# Redesign of a three-helix minibinder against a Fic family protein

The most distinctive residue of the target site was its only tryptophan, a broad aromatic surface set among leucines, isoleucines and scattered charges. The target was a Fic family protein from Bacillota, and the sequence used may be one domain of it. The binder was a 76-residue minibinder of three helices. Structures and binding changes alike came from a computational model judging predicted interfaces, and nothing was measured.

Target sequence: MHPLIRSAIFHYEFEFIHPFADGNGRMGRMWHSLLLGTWNEIFYWLPIEELIRSRQQNYYDALGQSDEEADSSYFVEYMLEVILDTLKETTIVGQPHELKNTKVQKLLEILDGEELSAAELMDRLQLSHKPSFRRNYLNPALKLGLIEMTIPEKPKSRNQKYRRK

Starting binder sequence: MSEFELTPEEREEEEEIRETLEELLKEVRAANLDPRIKIRVFQILFVLAILQGDDELLDEFYREFDEFKRELAERN

A model of the two together, with the target as the first chain:
């Protein structure tokens, strides 16, 4: 079983077994981070515990649901969501380094102080294939939260433009 | 700002990361896991591939996710 999944299952089982009088939460979270970090170094530095603490009720709700259903899947899914959210938040805010994704970097440079449509962005990037533009430039920048739509309530609007967030 | 070439050390690190992401994809596709968990894993794979700037890997993950969705629909 892959470390990404196994670490979340171990975290659940550690909390369920509750082997110590005190500190079980910290110990479970510590082991979770260590197991993830041995697989991929980015996880040594991710502030997963801080996000858990800021959403403490959701964390305990997920544990309770898994206990009630006798099914660790609920907690595992929740922890994967926390990991996903932490990845997005950490890579966007306070990164002083260049983004490794050069296509997203170029998109951001073009949007410096401007609001542009998909067609205008493609023209400036000298791209003609819209599906590749969406997959490799537009959607990645949106998924990372680096740009936003100007008309988010109508995602498919032909008047849609994009800007730096 | 001008574009920079990757150093040999950075290139080796990127290949190692690529290998860990492909390992995850292979295992999650083969695993008997709740589909909701598999979907979360795919979302994590997308973000990590995006952060790496690895377009070939990202395209692979899109294709694998589309196939996963078709398989899920056929079961139900």

The tryptophan is W39 of the target. In the starting model, L21 and L24 on binder helix 1 lay against it, and L24 also reached target H2 and L4. Binder L33, in the loop before helix 2, covered target I5. Helix 2 supplied R36 and R40, both paired with target E77, and then a hydrophobic face (I44, V47, L48, L51) along target L80, L84 and L87. On helix 3, D55 and D59 met target K103 and R135. Each candidate below was compared with the parent sequence, meaning the best design at that point.

## E23T and R36K

Compared with the parent sequence, the candidate carrying E23T and R36K was predicted to have reduced affinity for the target, and the parent was kept. E23, on helix 1, had no lasting contact with the target. R36, at the start of helix 2, lay along target E77 and formed a salt bridge with it. The candidate could not be placed reliably, so its new contacts are unknown. Lysine keeps the positive charge but lacks arginine's broad, flat head group, which may have mattered beside E77. The pair was not separated.

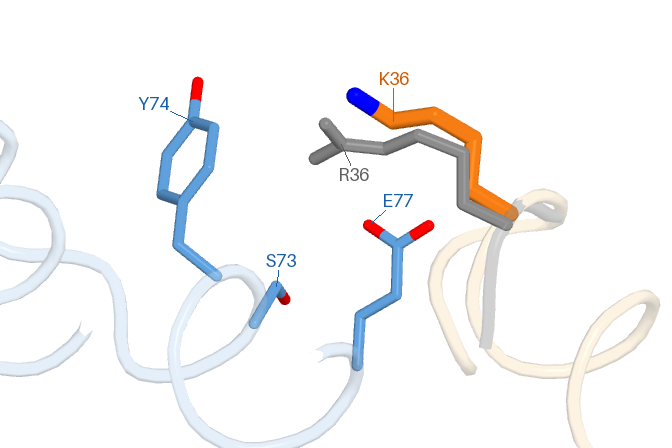
Close-up of R36K laid onto the earlier design's pose, with the old side chain in gray, the new one in orange and target residues S73, Y74 and E77 in blue. Here and below, any dashes link polar atoms that lie close in one sampled model; the text follows the consensus of the predictions, so the two can differ.

## T20S and L33Y

There was reason to expect that T20S and L33Y together would make binding to the target stronger, according to the model, and this candidate became the parent. T20, on helix 1, only grazed target H2, W39 and N40, and S20 did much the same without N40. In the loop, Y33 covered target I5 as L33 had. E27 gained a contact with target M1, while V47 lost L84 and I50 lost N101 and K143. The larger aromatic ring of Y33 may have covered I5 better, although T20S came with it.

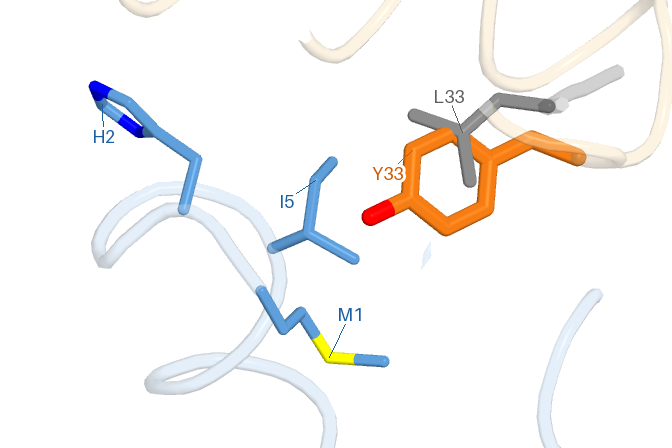
Close-up of L33Y, with target residues M1, H2 and I5.

## S20N, L21A and R36E

Had S20N, L21A and R36E gone ahead, the parent sequence would have remained by far the better predicted binder, and it was retained. S20 had brushed target H2 and W39, L21 had rested on W39, and R36 had held target E77 by a salt bridge while also touching Y74. No dependable placement was obtained for the candidate. R36E set a negative charge where a positive one had faced E77, a likely source of repulsion, but the shares of the three mutations cannot be told apart.

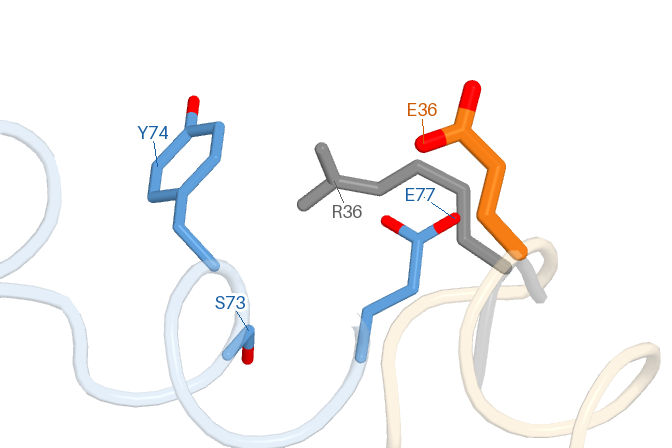
Close-up of R36E laid onto the earlier design's pose, with target residues S73, Y74 and E77.

## E15R and E74A

E15R on helix 1 and E74A on helix 3 were scored together, and the predicted verdict was neutral. The parent sequence was kept. Neither residue had a lasting contact with the target before or after the change, though the binder settled in a slightly different position. Exchanging charge this far from the target probably left the interface little to respond to.

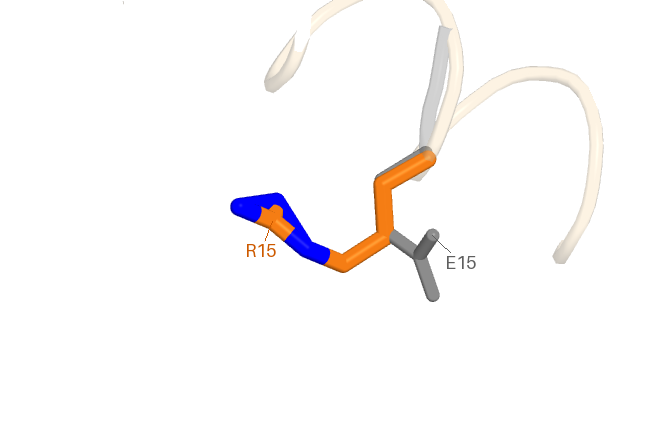
Close-up of E15R with the old binder laid onto the new pose; no target residue is close enough to be drawn.

## E27Q, D34P and Y62E

With E27Q, D34P and Y62E, the predicted affinity of the binder for the target rose, and the candidate became the parent. On helix 1, the side chain of E27 had hydrogen-bonded to the backbone of target H2 and touched M1. Q27 kept the bond and the contact with H2 but lost M1. In the loop, residue 34 grazed target S73 in both forms, and residue 62 on helix 3 had no lasting contact in either. The binder shifted, R36 gained a hydrogen bond to target S73, and R40 lost its salt bridge with E77. These mixed contacts do not clearly explain the gain.

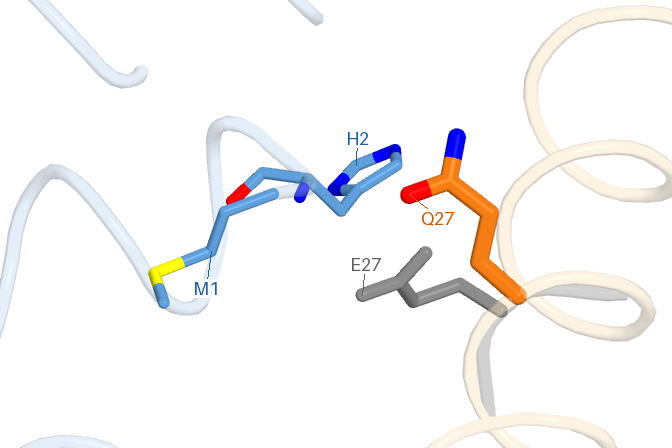
Close-up of E27Q with the old binder laid onto the new pose, showing target residues M1 and H2.

## F4L and S20E

The effect of F4L and S20E on target engagement was predicted to be a large reduction relative to the parent sequence, which was retained. F4, in the loop leading into helix 1, had lain against target L142 and M149, and S20 had skimmed H2 and W39. The candidate had no reliable placement. Leucine is smaller than phenylalanine and has no ring, so contact with L142 and M149 may have suffered. S20E could equally have contributed.

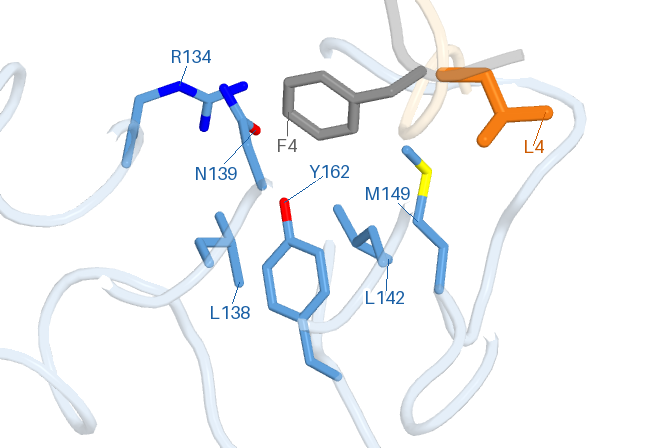
Close-up of F4L laid onto the earlier design's pose, with target residues R134, L138, N139, L142, M149 and Y162.

## F4L and I17Y

Compared with the parent sequence, the candidate with F4L and I17Y was predicted to have far lower affinity for the target, and the parent stayed in place. L4 left L142 and M149 for target A118 and K130. On helix 1, I17 had only brushed target N40 and R135, whereas Y17 lay against both and hydrogen-bonded to N40. E3 and E14 also gained polar contacts, with A118 and R135, while L48 lost L87. The added contacts did not offset the predicted loss, perhaps because hydrophobic ones at L142, M149 and L87 had gone.

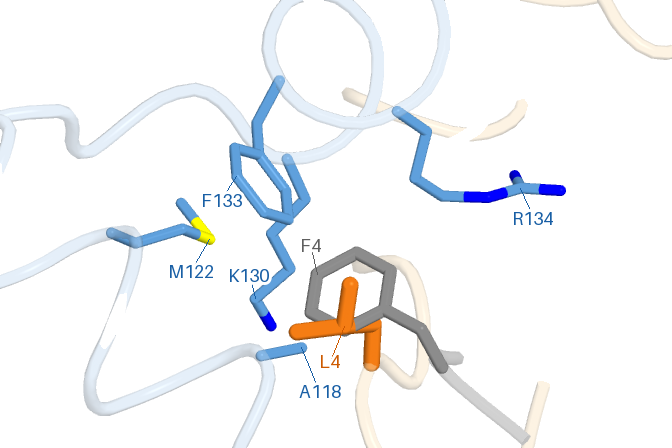
Close-up of F4L with the old binder laid onto the new pose, showing target residues A118, M122, K130, F133 and R134.

## I17Q and V41Y

There was reason to expect, from the model, that I17Q and V41Y would make binding to the target much weaker, and the parent sequence was kept. I17 made slight contact with target N40 and R135. V41, on helix 2, rested on target L4. No trustworthy placement emerged, so the new contacts cannot be described. Tyrosine is much larger than valine and may not have fitted against L4, though I17Q remains a possible cause.

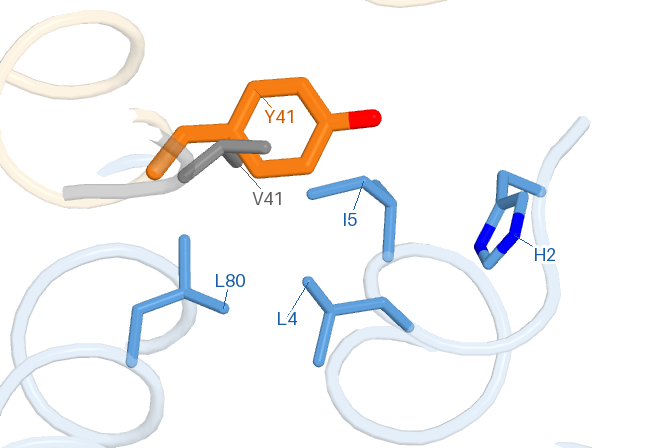
Close-up of V41Y laid onto the earlier design's pose, with target residues H2, L4, I5 and L80.

## F4L and L24Y

If F4L and L24Y had been adopted, the parent sequence would have been much the better predicted binder, so it was retained. F4 had covered target L142 and M149, and L24, on helix 1, had lain among target H2, L4 and W39. The model gave no clear placement for the pair. L24Y brought a bulkier side chain with a polar hydroxyl to a largely hydrophobic spot, which may have been unfavorable. F4L accompanied it, so neither mutation can be blamed alone.

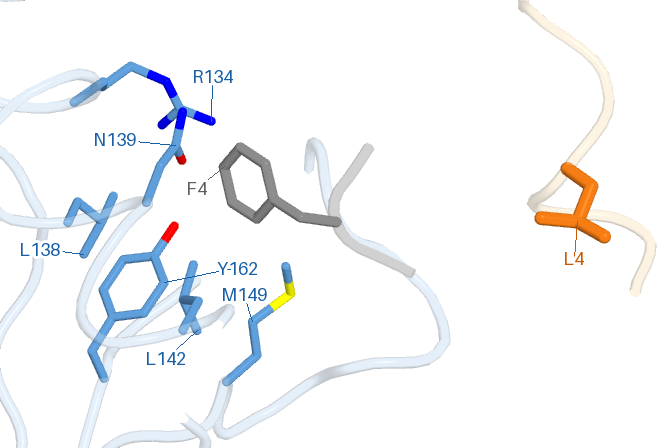
Close-up of F4L laid onto the earlier design's pose, with target residues R134, L138, N139, L142, M149 and Y162.

## R40N and V41Y

R40N and V41Y, neighbors on helix 2, were scored together, and the predicted verdict was a large loss. The parent sequence was kept. R40 had lain along target L80 and E81, and V41 against L4. Again the candidate could not be placed with confidence. Asparagine is shorter than arginine and uncharged, so it probably offered less to acidic E81. V41Y may also have contributed.

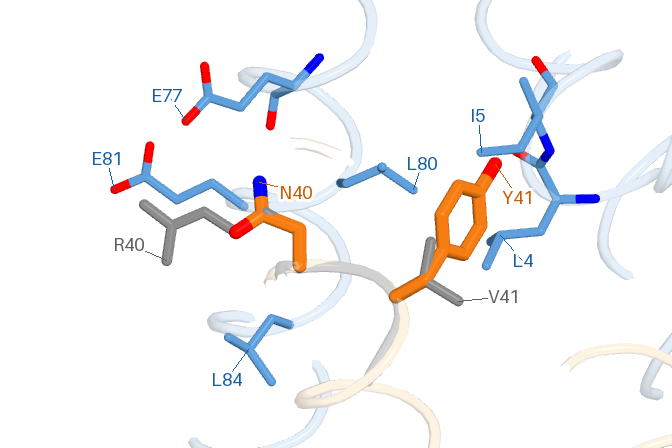
Close-up of R40N and V41Y laid onto the earlier design's pose, with target residues L4, I5, E77, L80, E81 and L84.

## E5K and S20R

With E5K and S20R, the predicted affinity of the binder for the target fell sharply, and the parent sequence stayed. E5, in the N-terminal loop, had lain against target K156, while S20 had lightly touched H2 and W39. Neither new side chain could be located reliably. E5K replaced an opposite charge near K156 with a like one, a plausible cost, but S20R was not tested apart from it.

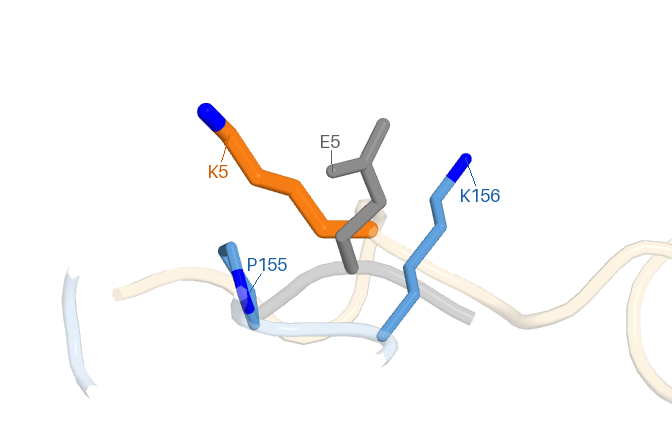
Close-up of E5K, with target residues P155 and K156.

## K26R and Q27D

The effect of K26R and Q27D on target engagement was predicted to be an improvement over the parent sequence, and the candidate took its place. Residue 26, on helix 1, had no lasting contact in either form. D27 still touched target H2 but lost the hydrogen bond that Q27 had made to its backbone. As the binder shifted, S20 came to rest on W39 and V47 on L84 and L144, while I50 and L51 left V93. The gain may therefore owe more to these neighboring contacts than to D27 itself.

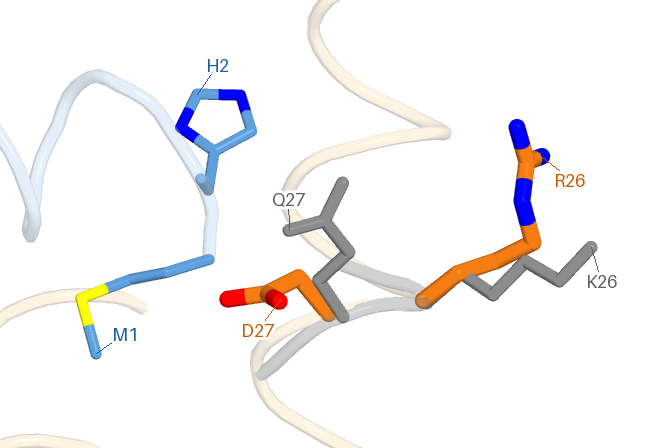
Close-up of Q27D and K26R with the old binder laid onto the new pose, showing target residues M1 and H2.

## S20I, L51R and E56S

Compared with the parent sequence, the candidate with S20I, L51R and E56S was predicted to have greatly reduced affinity for the target, and it was set aside. S20 had rested on W39, and L51, on helix 2, on target T91 and L144. E56, on helix 3, had no lasting contact. The candidate's placement was too uncertain to read. L51R would have put a positive charge against hydrophobic L144, a likely penalty, although three mutations were made at once.

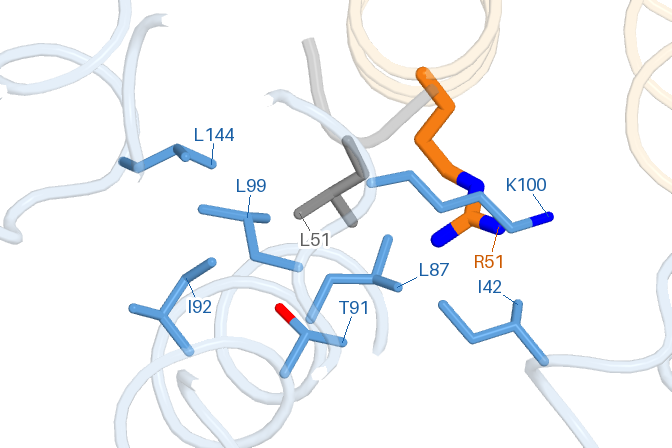
Close-up of L51R laid onto the earlier design's pose, with target residues I42, L87, T91, I92, L99, K100 and L144.

## S20T, D27Q and R29P

There was reason to expect, on the model's evidence, that S20T, D27Q and R29P would make binding to the target much weaker, and the parent sequence was kept. All three lie on helix 1. S20 had touched W39 and D27 had touched H2, while R29 had no lasting contact. No firm placement was available. T20 and Q27 had both appeared in earlier parent sequences, so R29P draws suspicion, since proline tends to disrupt a helix. The mutations were not separated.

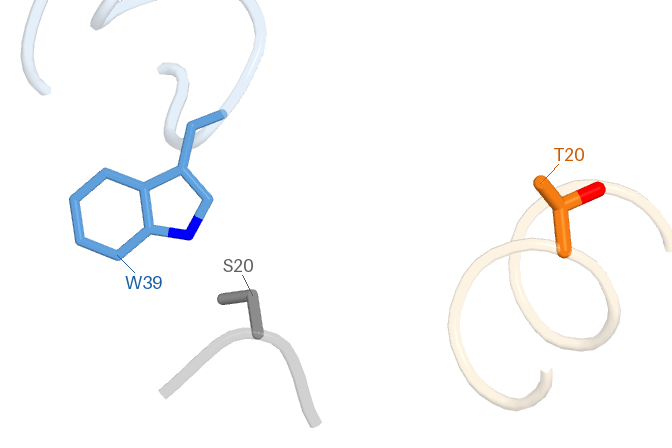
Close-up of S20T laid onto the earlier design's pose, with target residue W39.

## P35A and L58A

Had the choice rested on P35A and L58A, the parent sequence would have been outperformed as a predicted binder of the target, and this candidate did replace it. P35, at the start of helix 2, had no lasting contact, nor did A35. L58, on helix 3, had grazed target P140, and A58 did not. F46 gained L144, I50 gained V104 and L51 gained L87, while S20 lost W39, V47 lost L84 and the backbone of I50 lost its hydrogen bond to N101. Alanine favors helices, which may have helped helix 2 settle, but the contacts alone do not settle the matter.

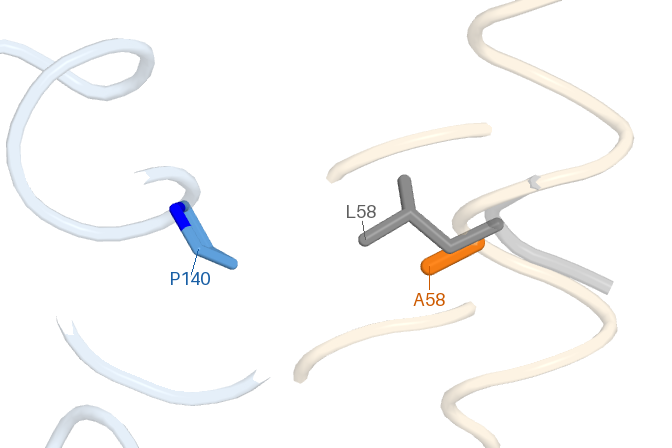
Close-up of L58A, with target residue P140.

## Y33I and R40L

Y33I and R40L were scored together, and the predicted verdict was a large loss, so the parent sequence was retained. I33 made only slight contact with target I5, where Y33 had covered it. L40 still lay against E77, L80 and E81. With a shift of the binder, I37 gained I5, but R36 lost Y74, V41 lost L4 and F46 lost L144. R40L kept the contacts but removed the positive charge beside two acidic residues, which may have been costly. Y33I may have added to the loss.

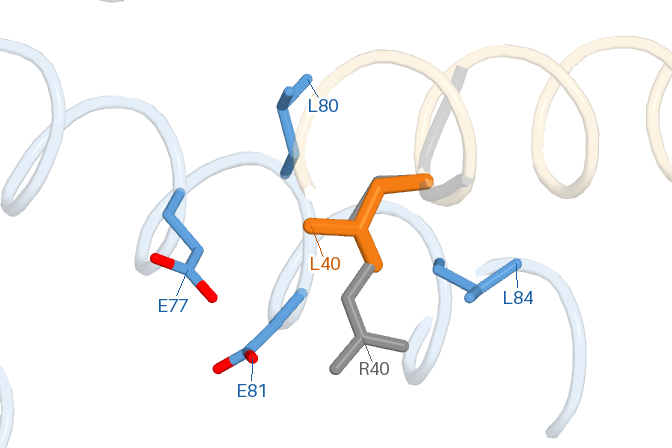
Close-up of R40L with the old binder laid onto the new pose, showing target residues E77, L80, E81 and L84.

## I17L and E23K

With I17L and E23K, the predicted affinity of the binder for the target fell steeply, and the parent sequence was kept. Both residues lie on helix 1. Residue 17 grazed target N40 in either form, while E23 had skimmed H2 and K23 did not. D27, V28 and Y33 gained contacts with H2, the first through a backbone hydrogen bond. In exchange, V41 lost L4 and L51 lost L87 and T90. Losing those hydrophobic contacts may have contributed, but the size of the drop is not well explained.

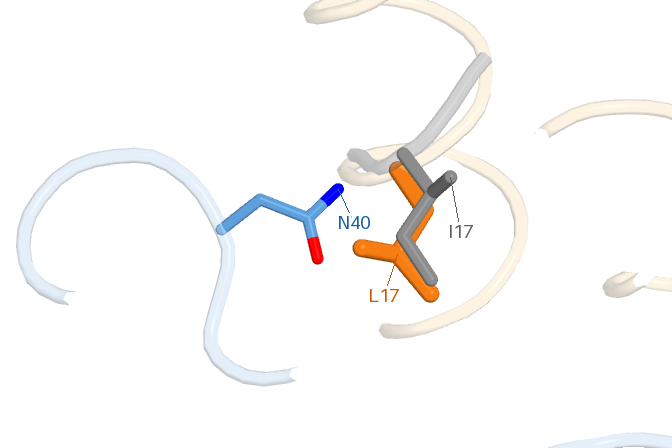
Close-up of I17L, with target residue N40.

## The final design

The best design overall was the one reached with P35A and L58A. It differed from the start by T20S, K26R, E27D, L33Y, D34P, P35A, L58A and Y62E, and it was predicted to bind far better than the starting design.

Final binder sequence: MSEFELTPEEREEEEEIRESLEELLRDVRAANYPARIKIRVFQILFVLAILQGDDELADEFEREFDEFKRELAERN

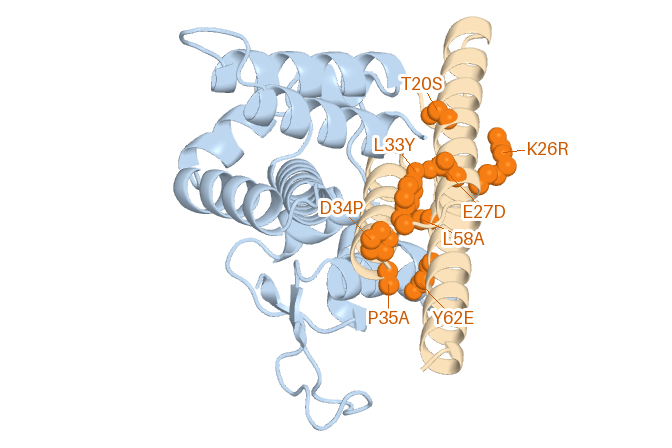
The whole final complex, with the target in pale blue, the binder in pale orange and the side chains that differ from the start as orange spheres.

## What this target wanted from a binder

No mutation was tested alone, so these lessons are what the predictions favored, not settled rules. The interface rested on a hydrophobic core with charges around it. On helix 1, L21 and L24 served W39, H2 and L4, and the predictions favored keeping both as leucine. At position 20, serine was favored, since every replacement tried for it accompanied a large predicted loss. In the loop, tyrosine at position 33 suited I5 better than leucine or isoleucine appeared to.

On helix 2, arginine was favored at 36 and 40, facing E77 and E81. Lysine or glutamate at 36, and asparagine or leucine at 40, all came with predicted losses. V41 was best left small against L4, and I44, V47, L48 and L51 hydrophobic along L80, L84 and L87. On helix 3, acidic side chains suited the basic residues: D55 met K103, D59 lay by R135, and E62 formed a salt bridge with K143 in the final model. D55 and D59 were never varied.

At the N-terminus, phenylalanine at position 4 was favored over leucine, which accompanied a large predicted loss with three different partners. Position 27 was less clear, because both glutamine and aspartate appeared in improved candidates. The predictions advised against like charges near E77 or K156, charge in the hydrophobic core, and proline within helix 1, the last resting on a single combined candidate.